Scientist: The target is the cytotoxic translational repressor of a toxin-antitoxin stability system: MNKINWTSKATKQARKLDRPVRVAIVDAVEQLAEMPDCQNVKALTNHLYGYRLRVGNYRVLFDWDGSIKIVEIQEVRKRDERTY

The starting binder is an antibody Fv: VH: EVQLQQSGGELAKPGASVKMSCKSSGYSFTLYLMHWAKQAAGAGLEWIGYIDFLSGATAYNAAFKGKATLAADKSSSTAYMAAAALTSEDSAVYYCARFDDDDQDYWGQGTTLTVSS VL: DVLMTQAPLTLPVSLGDQASISCRSSQAQDEDSLISDLEWYLQKPGQSPALLIYKISDRASGVPDRFSGSGSGTDFTLKISRVEAEDLGVYYCFQELEDEDTFGGGTKLEIK

Computed backbone of the complex, before any changes:
Amino acid sequence: MNKINWTSKATKQARKLDRPVRVAIVDAVEQLAEMPDCQNVKALTNHLYGYRLRVGNYRVLFDWDGSIKIVEIQEVRKRDERTY
Amino acid sequence: EVQLQQSGGELAKPGASVKMSCKSSGYSFTLYLMHWAKQAAGAGLEWIGYIDFLSGATAYNAAFKGKATLAADKSSSTAYMAAAALTSEDSAVYYCARFDDDDQDYWGQGTTLTVSS
Amino acid sequence: DVLMTQAPLTLPVSLGDQASISCRSSQAQDEDSLISDLEWYLQKPGQSPALLIYKISDRASGVPDRFSGSGSGTDFTLKISRVEAEDLGVYYCFQELEDEDTFGGGTKLEIK
């Protein structure tokens, strides 16, 4: 089981979303405790962050260190933004 | 529904330290920042800083770096603010505030700190 | 550091008047960021502050429609179309940015 840590940046980004969207993102992020056995996750190459989790029209960018079993939530962004 | 209960008033001597608390109860939502603000008698609100309740990351107003220290205990849903090397200028009401949703805010009732010899 | 400047510091009005309070920031809002926000708070005597306006112009729950917020970039305004006795107190703007948040200095709304 991985520990889920949120950065201040990701927390502020999620807090600004409409409540139904924010709840959906938080619920989906909790599933990352099961990394690497997760759906809707894609490893990223040539990117600042290692992974992305898809939640509807949003992407959660995160890093995962399997040796210390930590998932760090780095950003929450809309799908149409320049990061994809 | 969300309630912020701050610790009781404090009376301190110059040079002492104080640690006050802000306990969150009600809806348990883990994505929030706990803000702290100071309001001296007859003065406006000064933003002290915030703590990210999940990561423990902090940000401070430059005026309070070295004066205030923010901490959080996620297991008890309690945030703390400590202040050191107290002077009479630290006498104020201190508020905690939590902004879970854009359209709602939650403020504690305030903790009064009086520094006198 | 971000500096928020409010004007005026004291605003004497008669009941029923329109009131206008300005707030200027040393750092512009970032419309591409989900983080940036400009809010207005009212602190009535003896009470904790309470949210009036968020996202520059959206009224918080229960806030009457005589309150309106506007602005962009670094300049923001709160207007009260018809001041009532319950509107008296100190108004603060608050800017939320990625790593820094700042209150304005406050504007006391009082009866002439």
């Amino acid at each position: 089981m991985n520990k889920i840590n949120w950065t201040s940046k990701a927390t502020k980004q999620a807090r600004k979303l409409d409540r139904p969207v924010r709840v959906a993102i938080v619920d989906a992020v909790e599933q990352l405790a099961e990394m690497p056995d997760c759906q809707n996750v894609k490893a990223l190459t040539n990117h600042l962050y290692g992974y992305r989790l898809r939640v509807g029209n949003y992407r959660v960018l995160f890093d995962w260190d399997g040796s210390i079993k930590i998932v760090e939530i780095q950003e929450v962004r809309k799908r149409d933004e320049r990061t994809y | 529904e969300v309630q912020l209960q701050q610790s009781g008033g404090e009376l301190a001597k110059p040079g002492a330290s104080v640690k006050m608390s802000c306990k969150s109860s009600g809806y348990s939502f883990t994505l929030y920042l706990m803000h702290w603000a100071k309001q001296a008698a007859g003065a406006g609100l000064e933003w002290i800083g915030y703590i990210d309740f999940l990561s423990g990351a902090t940000a401070y107003n430059a005026a309070f770096k070295g004066k205030a220290t923010l901490a959080a205990d996620k297991s008890s849903s309690t945030a703390y603010m400590a202040a050191a090397a107290l002077t009479s200028e630290d006498s104020a009401v201190y508020y905690c505030a939590r902004f879970d949703d854009d359209d709602q805010d939650y403020w504690g009732q305030g903790t009064t700190l009086t520094v006198s010899s | 550091d971000v500096l928020m400047t409010q004007a005026p510091l004291t605003l004497p009005v008669s009941l029923g008047d329109q009131a206008s309070i300005s707030c200027r920031s040393s750092q512009a809002q970032d419309e591409d960021s989900l983080i940036s926000d400009l809010e207005w708070y009212l602190q009535k005597p003896g009470q904790s502050p309470a949210l009036l306006i968020y996202k520059i112009s959206d009224r918080a729950s229960g806030v009457p429609d005589r309150f309106s917020g506007s602005g962009s970039g670094t300049d923001f305004t709160l207007k009260i179309s018809r001041v009532e006795a319950e509107d008296l107190g100190v108004y603060y703007c608050f800017q939320e940015l990625e790593d820094e948040d700042t209150f304005g200095g406050g504007t006391k709304l009082e009866i002439k």

How does it sit on the target?

Colleague: It has no reliably predicted position. Both the structures and each change's effect on binding are computed rather than measured. Numbering runs sequentially along each chain.

Scientist: What does VH F29V/L54I do?

Colleague: Predicted affinity falls. CDR-H1 loses an aromatic ring and a CDR-H2 side chain branches differently, but with neither design settled on the target, contacts cannot explain the drop.

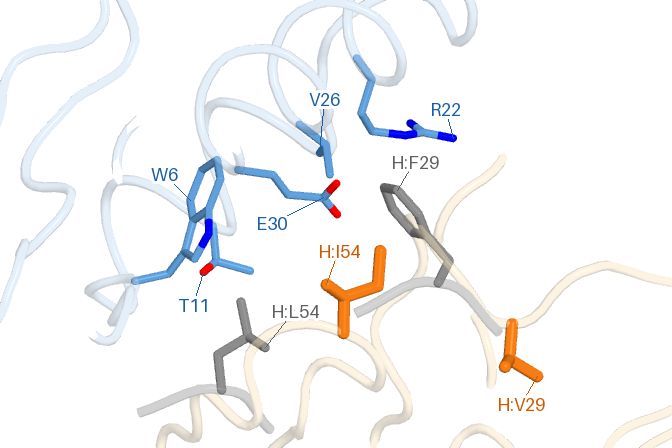
VH F29V/L54I with target Trp6, Thr11, Arg22 and Val26, showing old side chains in gray, new ones in orange and target residues in blue. Throughout, dashed lines are the polar contacts of just the one model drawn; only those that persist from model to model count as bonds in the text.

Scientist: Back on the starting design, what about VH L33M/F99S with VL I35V/L97R?

Colleague: Predicted affinity stays about level. Despite a ring removed from CDR-H3 and a positive charge added to CDR-L3, the placement remains uncertain. The start is still the current lead.

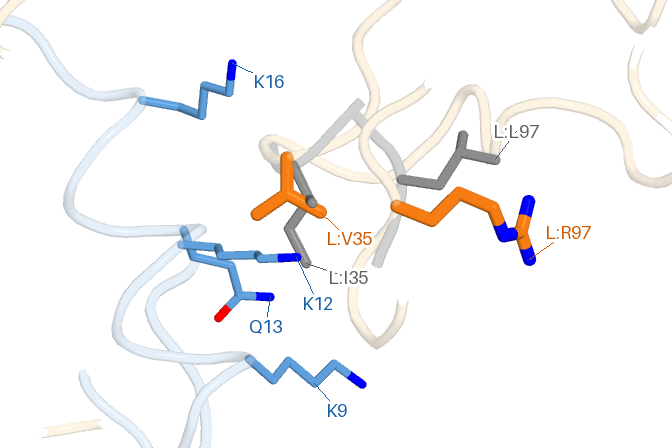
VL I35V/L97R with target Lys9, Lys12, Gln13 and Lys16.

Scientist: And VH Y27E/D100W with VL K55V/E96V?

Colleague: That scores below the current lead. Charged side chains become hydrophobic while a tyrosine becomes acidic, with no dependable structure to show which matters.

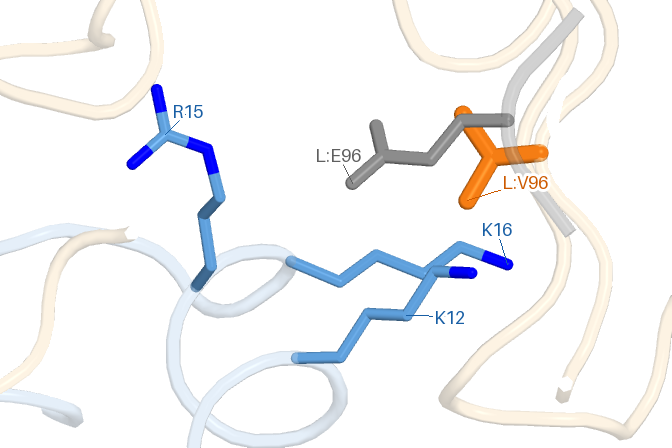
VL E96V with target Lys12, Arg15 and Lys16.

Scientist: How does VH L33P with VL L97I fare?

Colleague: It is predicted to be harmful. Proline restricts the backbone and could distort CDR-H1, though that is inference from chemistry alone, as the interface is still undefined.

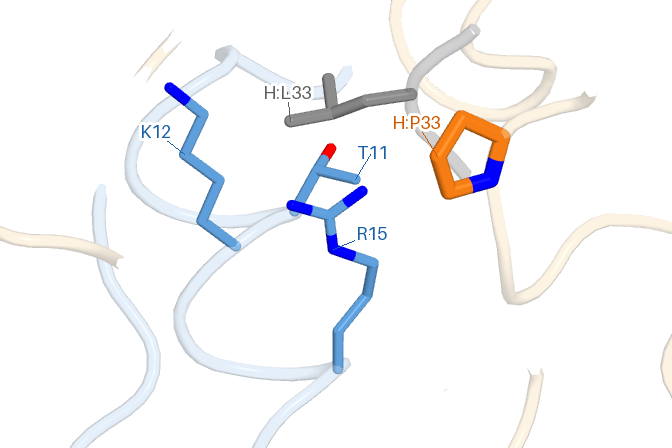
VH L33P with target Thr11, Lys12 and Arg15.

Scientist: What about VL E39L/E96D?

Colleague: It is expected to be a weaker binder, so the start stays. CDR-L1 loses an acid and one in CDR-L3 shortens, again without trustworthy contacts to interpret.

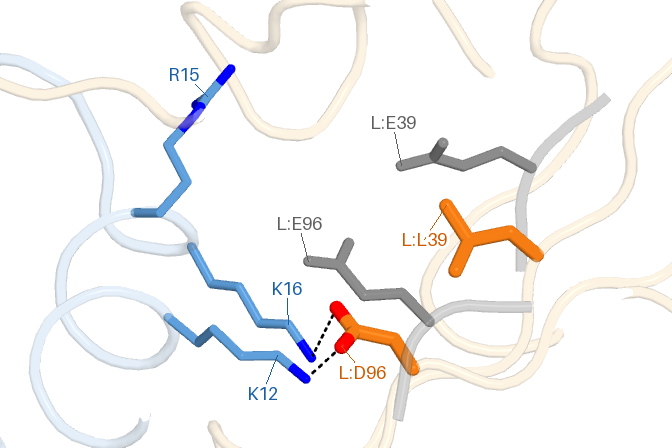
VL E39L/E96D with target Lys12, Arg15 and Lys16.

Scientist: What comes of VH S55I/Q104L with VL D30E/L97R?

Colleague: Predicted affinity rises sharply, making this the current lead, and the Fv now takes a definite position. In CDR-H2, VH Ile55 rests against target Trp6 and Thr11, offering nonpolar surface that serine lacks. VL Arg97 makes a backbone hydrogen bond to target Lys12, while VH Leu104 and VL Glu30 make no lasting contact. The isoleucine is a plausible contributor, but this step doesn't isolate it.

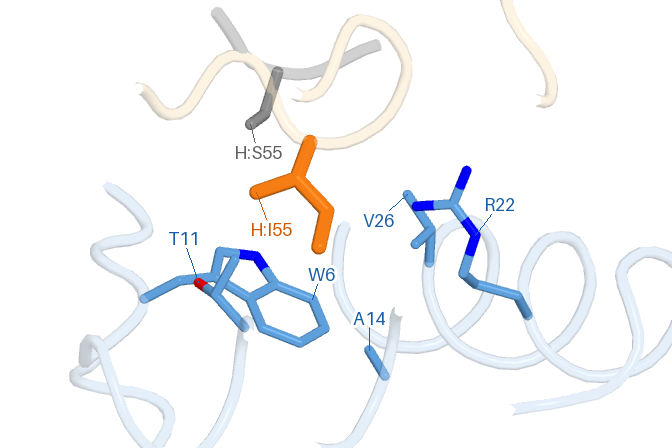
VH S55I with target Trp6, Thr11 and Val26, the old binder superimposed on the new pose.

Scientist: From there, what does VH L33M/I55V/F99S with VL E96D do?

Colleague: It scores far below the current lead, and the placement becomes uncertain again. Beforehand, VH Leu33 lies against target Arg15, VH Ile55 against Trp6 and Thr11, and VH Phe99 against Arg15 and Lys16, which also form salt bridges with VL Glu96. Shortening several of these side chains together probably removes too much support.

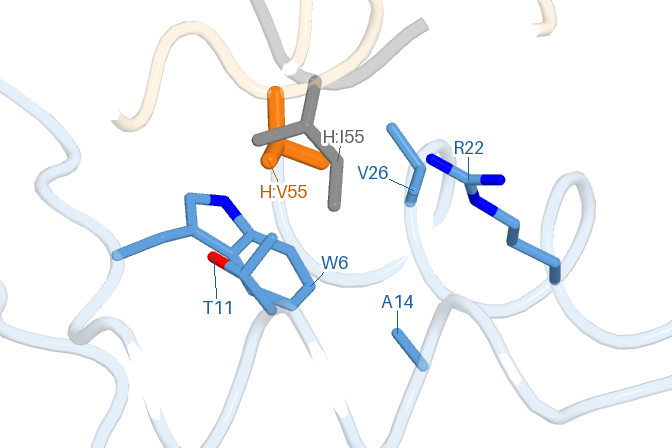
VH I55V with target Trp6, Thr11 and Val26.

Scientist: And VH D52F with VL S33P?

Colleague: This is predicted to strengthen binding, and both changes carry forward. VH Asp52 gives up a salt bridge with target Arg22, but the phenylalanine lies across Thr11, Ala14, Arg15 and Arg22. Broad packing seems to outweigh the charge pair, since arginine also offers surface to a ring. VL residue 33 only grazes target Lys16 before and after, though neighboring VL Leu34 now meets that lysine, so the proline may contribute too.

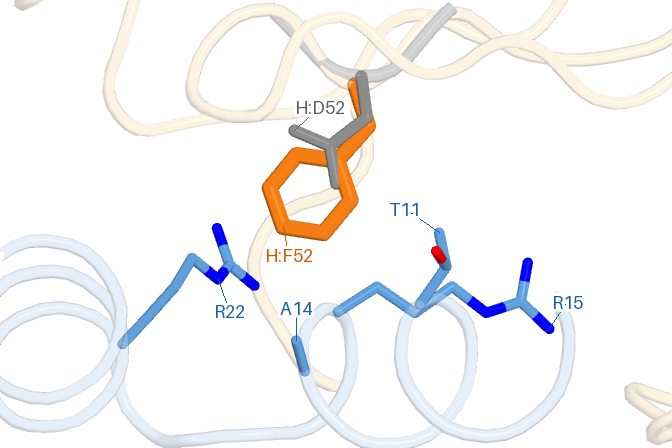
VH D52F with target Thr11, Ala14, Arg15 and Arg22.

Scientist: What happens with VH F99W/D100W?

Colleague: Predicted affinity falls steeply, and no reliable arrangement remains. In the current lead, VH Phe99 fits against target Arg15 and Lys16, and VH Asp100 has a backbone hydrogen bond to Arg22. Adjacent tryptophans may crowd CDR-H3, and they cost it an acid beside a basic surface.

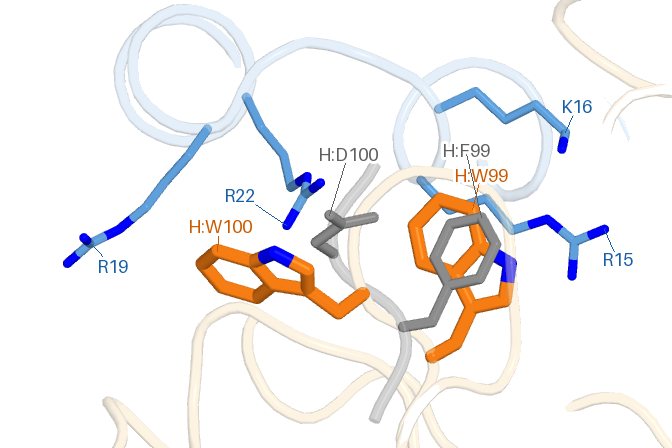
VH F99W/D100W with target Arg15, Lys16, Arg19 and Arg22.

Scientist: How about VH L54V/I55V with VL I35V/D37S?

Colleague: That is expected to be a much weaker binder, with no settled position. In the current lead, VH Leu54 and Ile55 cover a target patch including Trp6, Val23 and Val26. VL Ile35 leans on target Lys9, Lys12 and Gln13, and VL Asp37 pairs with Lys16. The valines probably lack the reach, and serine cannot form that salt bridge.

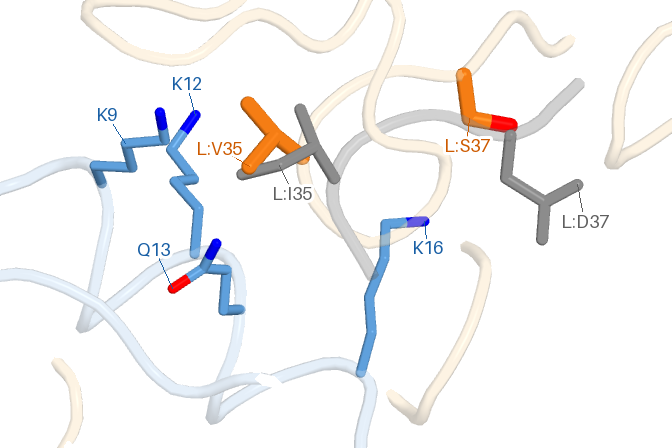
VL I35V/D37S with target Lys9, Lys12, Gln13 and Lys16.

Scientist: What does VH D103G with VL D58N do?

Colleague: It scores above the current lead and replaces it. Neither position holds a target contact before or after, so the effect looks indirect. Elsewhere, VH Asp100 trades its backbone hydrogen bond to target Arg22 for a salt bridge with Arg19. VH Leu31 and Tyr50 gain packing on target Arg19 and Thr11 respectively, while some other packing is lost. Glycine may let CDR-H3 settle differently, but the changes aren't separated.

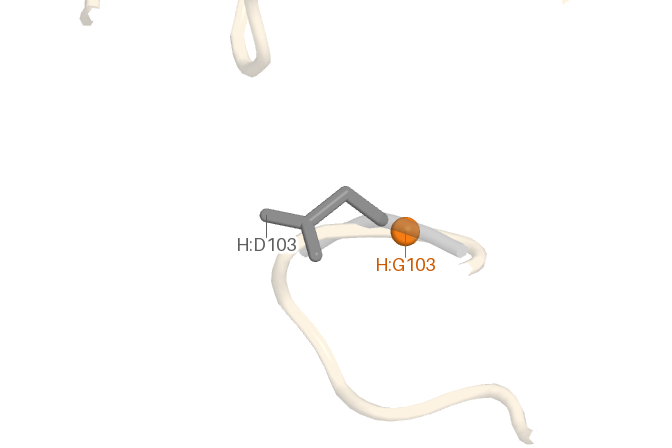
VH D103G, with no target residue near enough to draw.

Scientist: And VH F52L/F99Q with VL L34G/D37K?

Colleague: They are predicted to weaken binding greatly. VH Leu52 keeps target Arg22 but loses Thr11, Ala14 and Arg15, and VH Gln99 hardly reaches Arg15. VL Gly34 abandons leucine's packing on target Gln13, Lys16 and Leu17, while VL Lys37 replaces the salt bridge to Lys16 with a like charge. Any of these losses could matter.

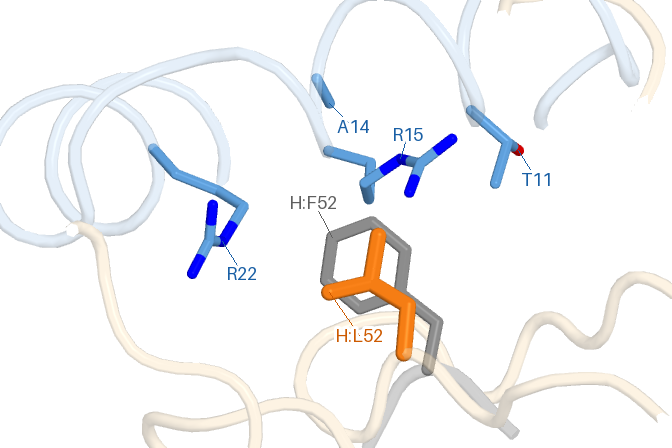
VH F52L with target Thr11, Ala14, Arg15 and Arg22.

Scientist: What about VH L33M with VL I35V?

Colleague: Predicted affinity falls a long way. VH Met33 retains target Arg15 and adds Arg22, whereas VL Val35 keeps Gln13 but loses Lys9 and Lys12. The backbone hydrogen bond from VL Glu98 to target Lys12 also goes. A looser VL fit may be responsible, though the methionine cannot be cleared.

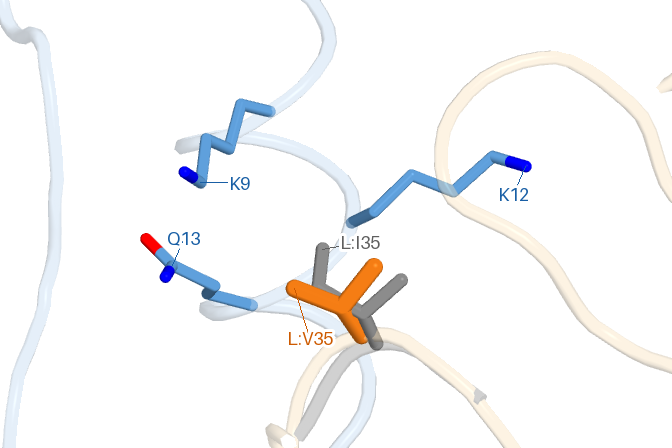
VL I35V with target Lys9, Lys12 and Gln13.

Scientist: How does VH I55S/A57P fare?

Colleague: It is predicted to be very harmful. VH Ser55 still touches target Trp6 but loses Thr11 and Val26, which supports a need for nonpolar bulk there. VH Pro57 loses alanine's faint contact with target Thr11 and may also reshape CDR-H2.

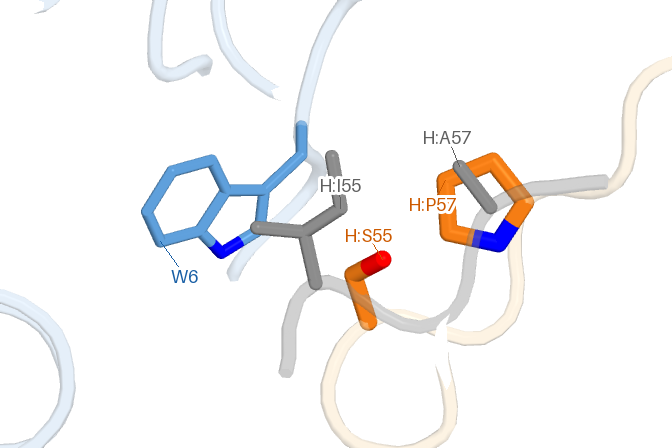
VH I55S/A57P with target Trp6, the old binder superimposed on the new pose.

Scientist: And VH S28T/F99S?

Colleague: That scores far below the current lead. VH residue 28 has no stable target contact either way. VH Ser99 hydrogen-bonds to target Arg15, but the ring's packing on Arg15 and Lys16 is gone, as is some CDR-H2 packing. New VL salt bridges apparently cannot compensate.

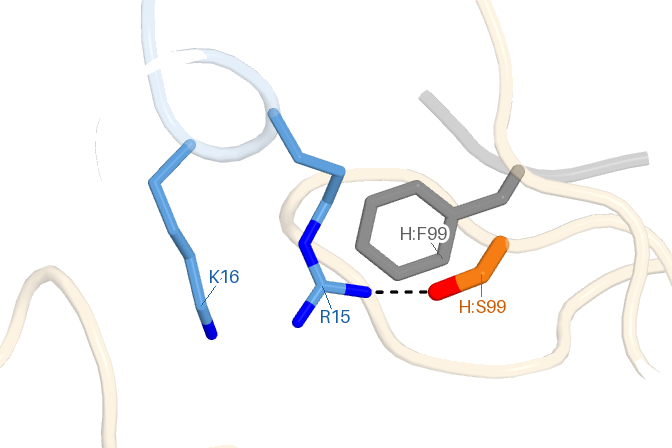
VH F99S with target Arg15 and Lys16.

Scientist: What does VH F99S with VL I35V give?

Colleague: A much weaker binder is expected. VH Ser99 again swaps packing for a hydrogen bond to target Arg15. This time VL Val35 keeps target Lys9 and Lys12 but loses Gln13, suggesting valine cannot span everything isoleucine does.

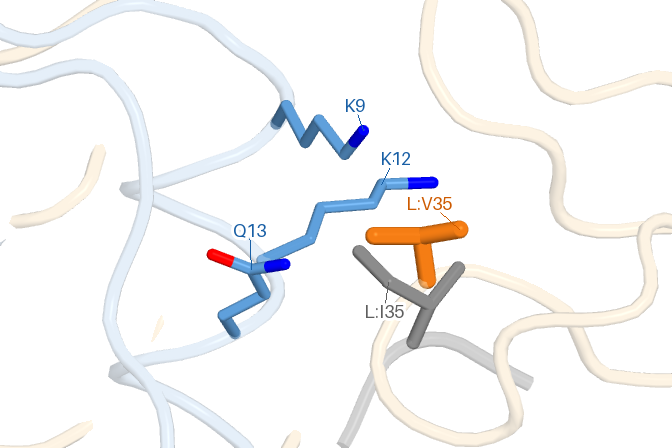
VL I35V with target Lys9, Lys12 and Gln13.

Scientist: Which design comes out best overall?

Colleague: The current lead, carrying VH D52F/S55I/D103G/Q104L and VL D30E/S33P/D58N/L97R. Its predicted affinity is far above the start's, and its interface is modelled with confidence.

Its sequence is: VH: EVQLQQSGGELAKPGASVKMSCKSSGYSFTLYLMHWAKQAAGAGLEWIGYIFFLIGATAYNAAFKGKATLAADKSSSTAYMAAAALTSEDSAVYYCARFDDDGLDYWGQGTTLTVSS VL: DVLMTQAPLTLPVSLGDQASISCRSSQAQEEDPLISDLEWYLQKPGQSPALLIYKISNRASGVPDRFSGSGSGTDFTLKISRVEAEDLGVYYCFQEREDEDTFGGGTKLEIK

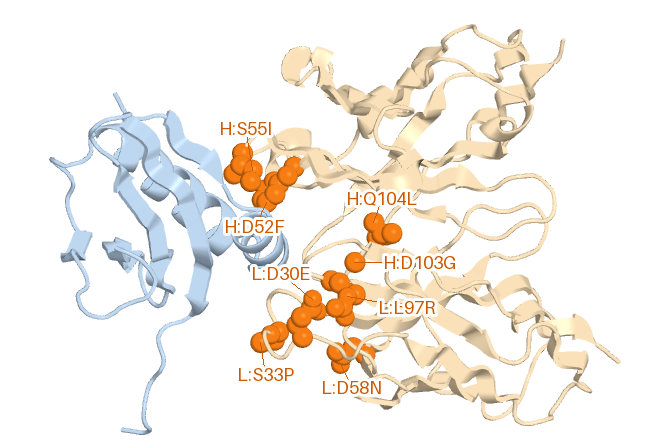
The whole final complex, target pale blue and binder pale orange, with side chains that differ from the start as orange spheres.

Scientist: So what does this target want from a binder?

Colleague: The predictions favor hydrophobic packing along its basic, largely helical face, supported by well-placed acids. In VH, that means phenylalanines at 52 and 99 against target Arg15 and its neighbors, with aliphatic Leu54 and Ile55 over target Trp6, Val23 and Val26. In VL, Leu34 and Ile35 cover target residues between Lys9 and Leu17, where lysines offer long nonpolar stems.

For charge, VH Asp100 pairs with target Arg19 and Arg22, VL Asp37 and Glu96 with target Lys16, and VL Asp101 with target Lys12 and Arg15. VL Arg97 and Glu98 add backbone hydrogen bonds to target Lys12.

Once this interface forms, the predictions disfavor shrinking its hydrophobic side chains, even from isoleucine to valine, putting tryptophans at VH 99 and 100, or removing the acid at VL 37. Because the changes come in groups, each single-position preference is an inference, but together they favor keeping broad packing over trading it for extra polar contacts.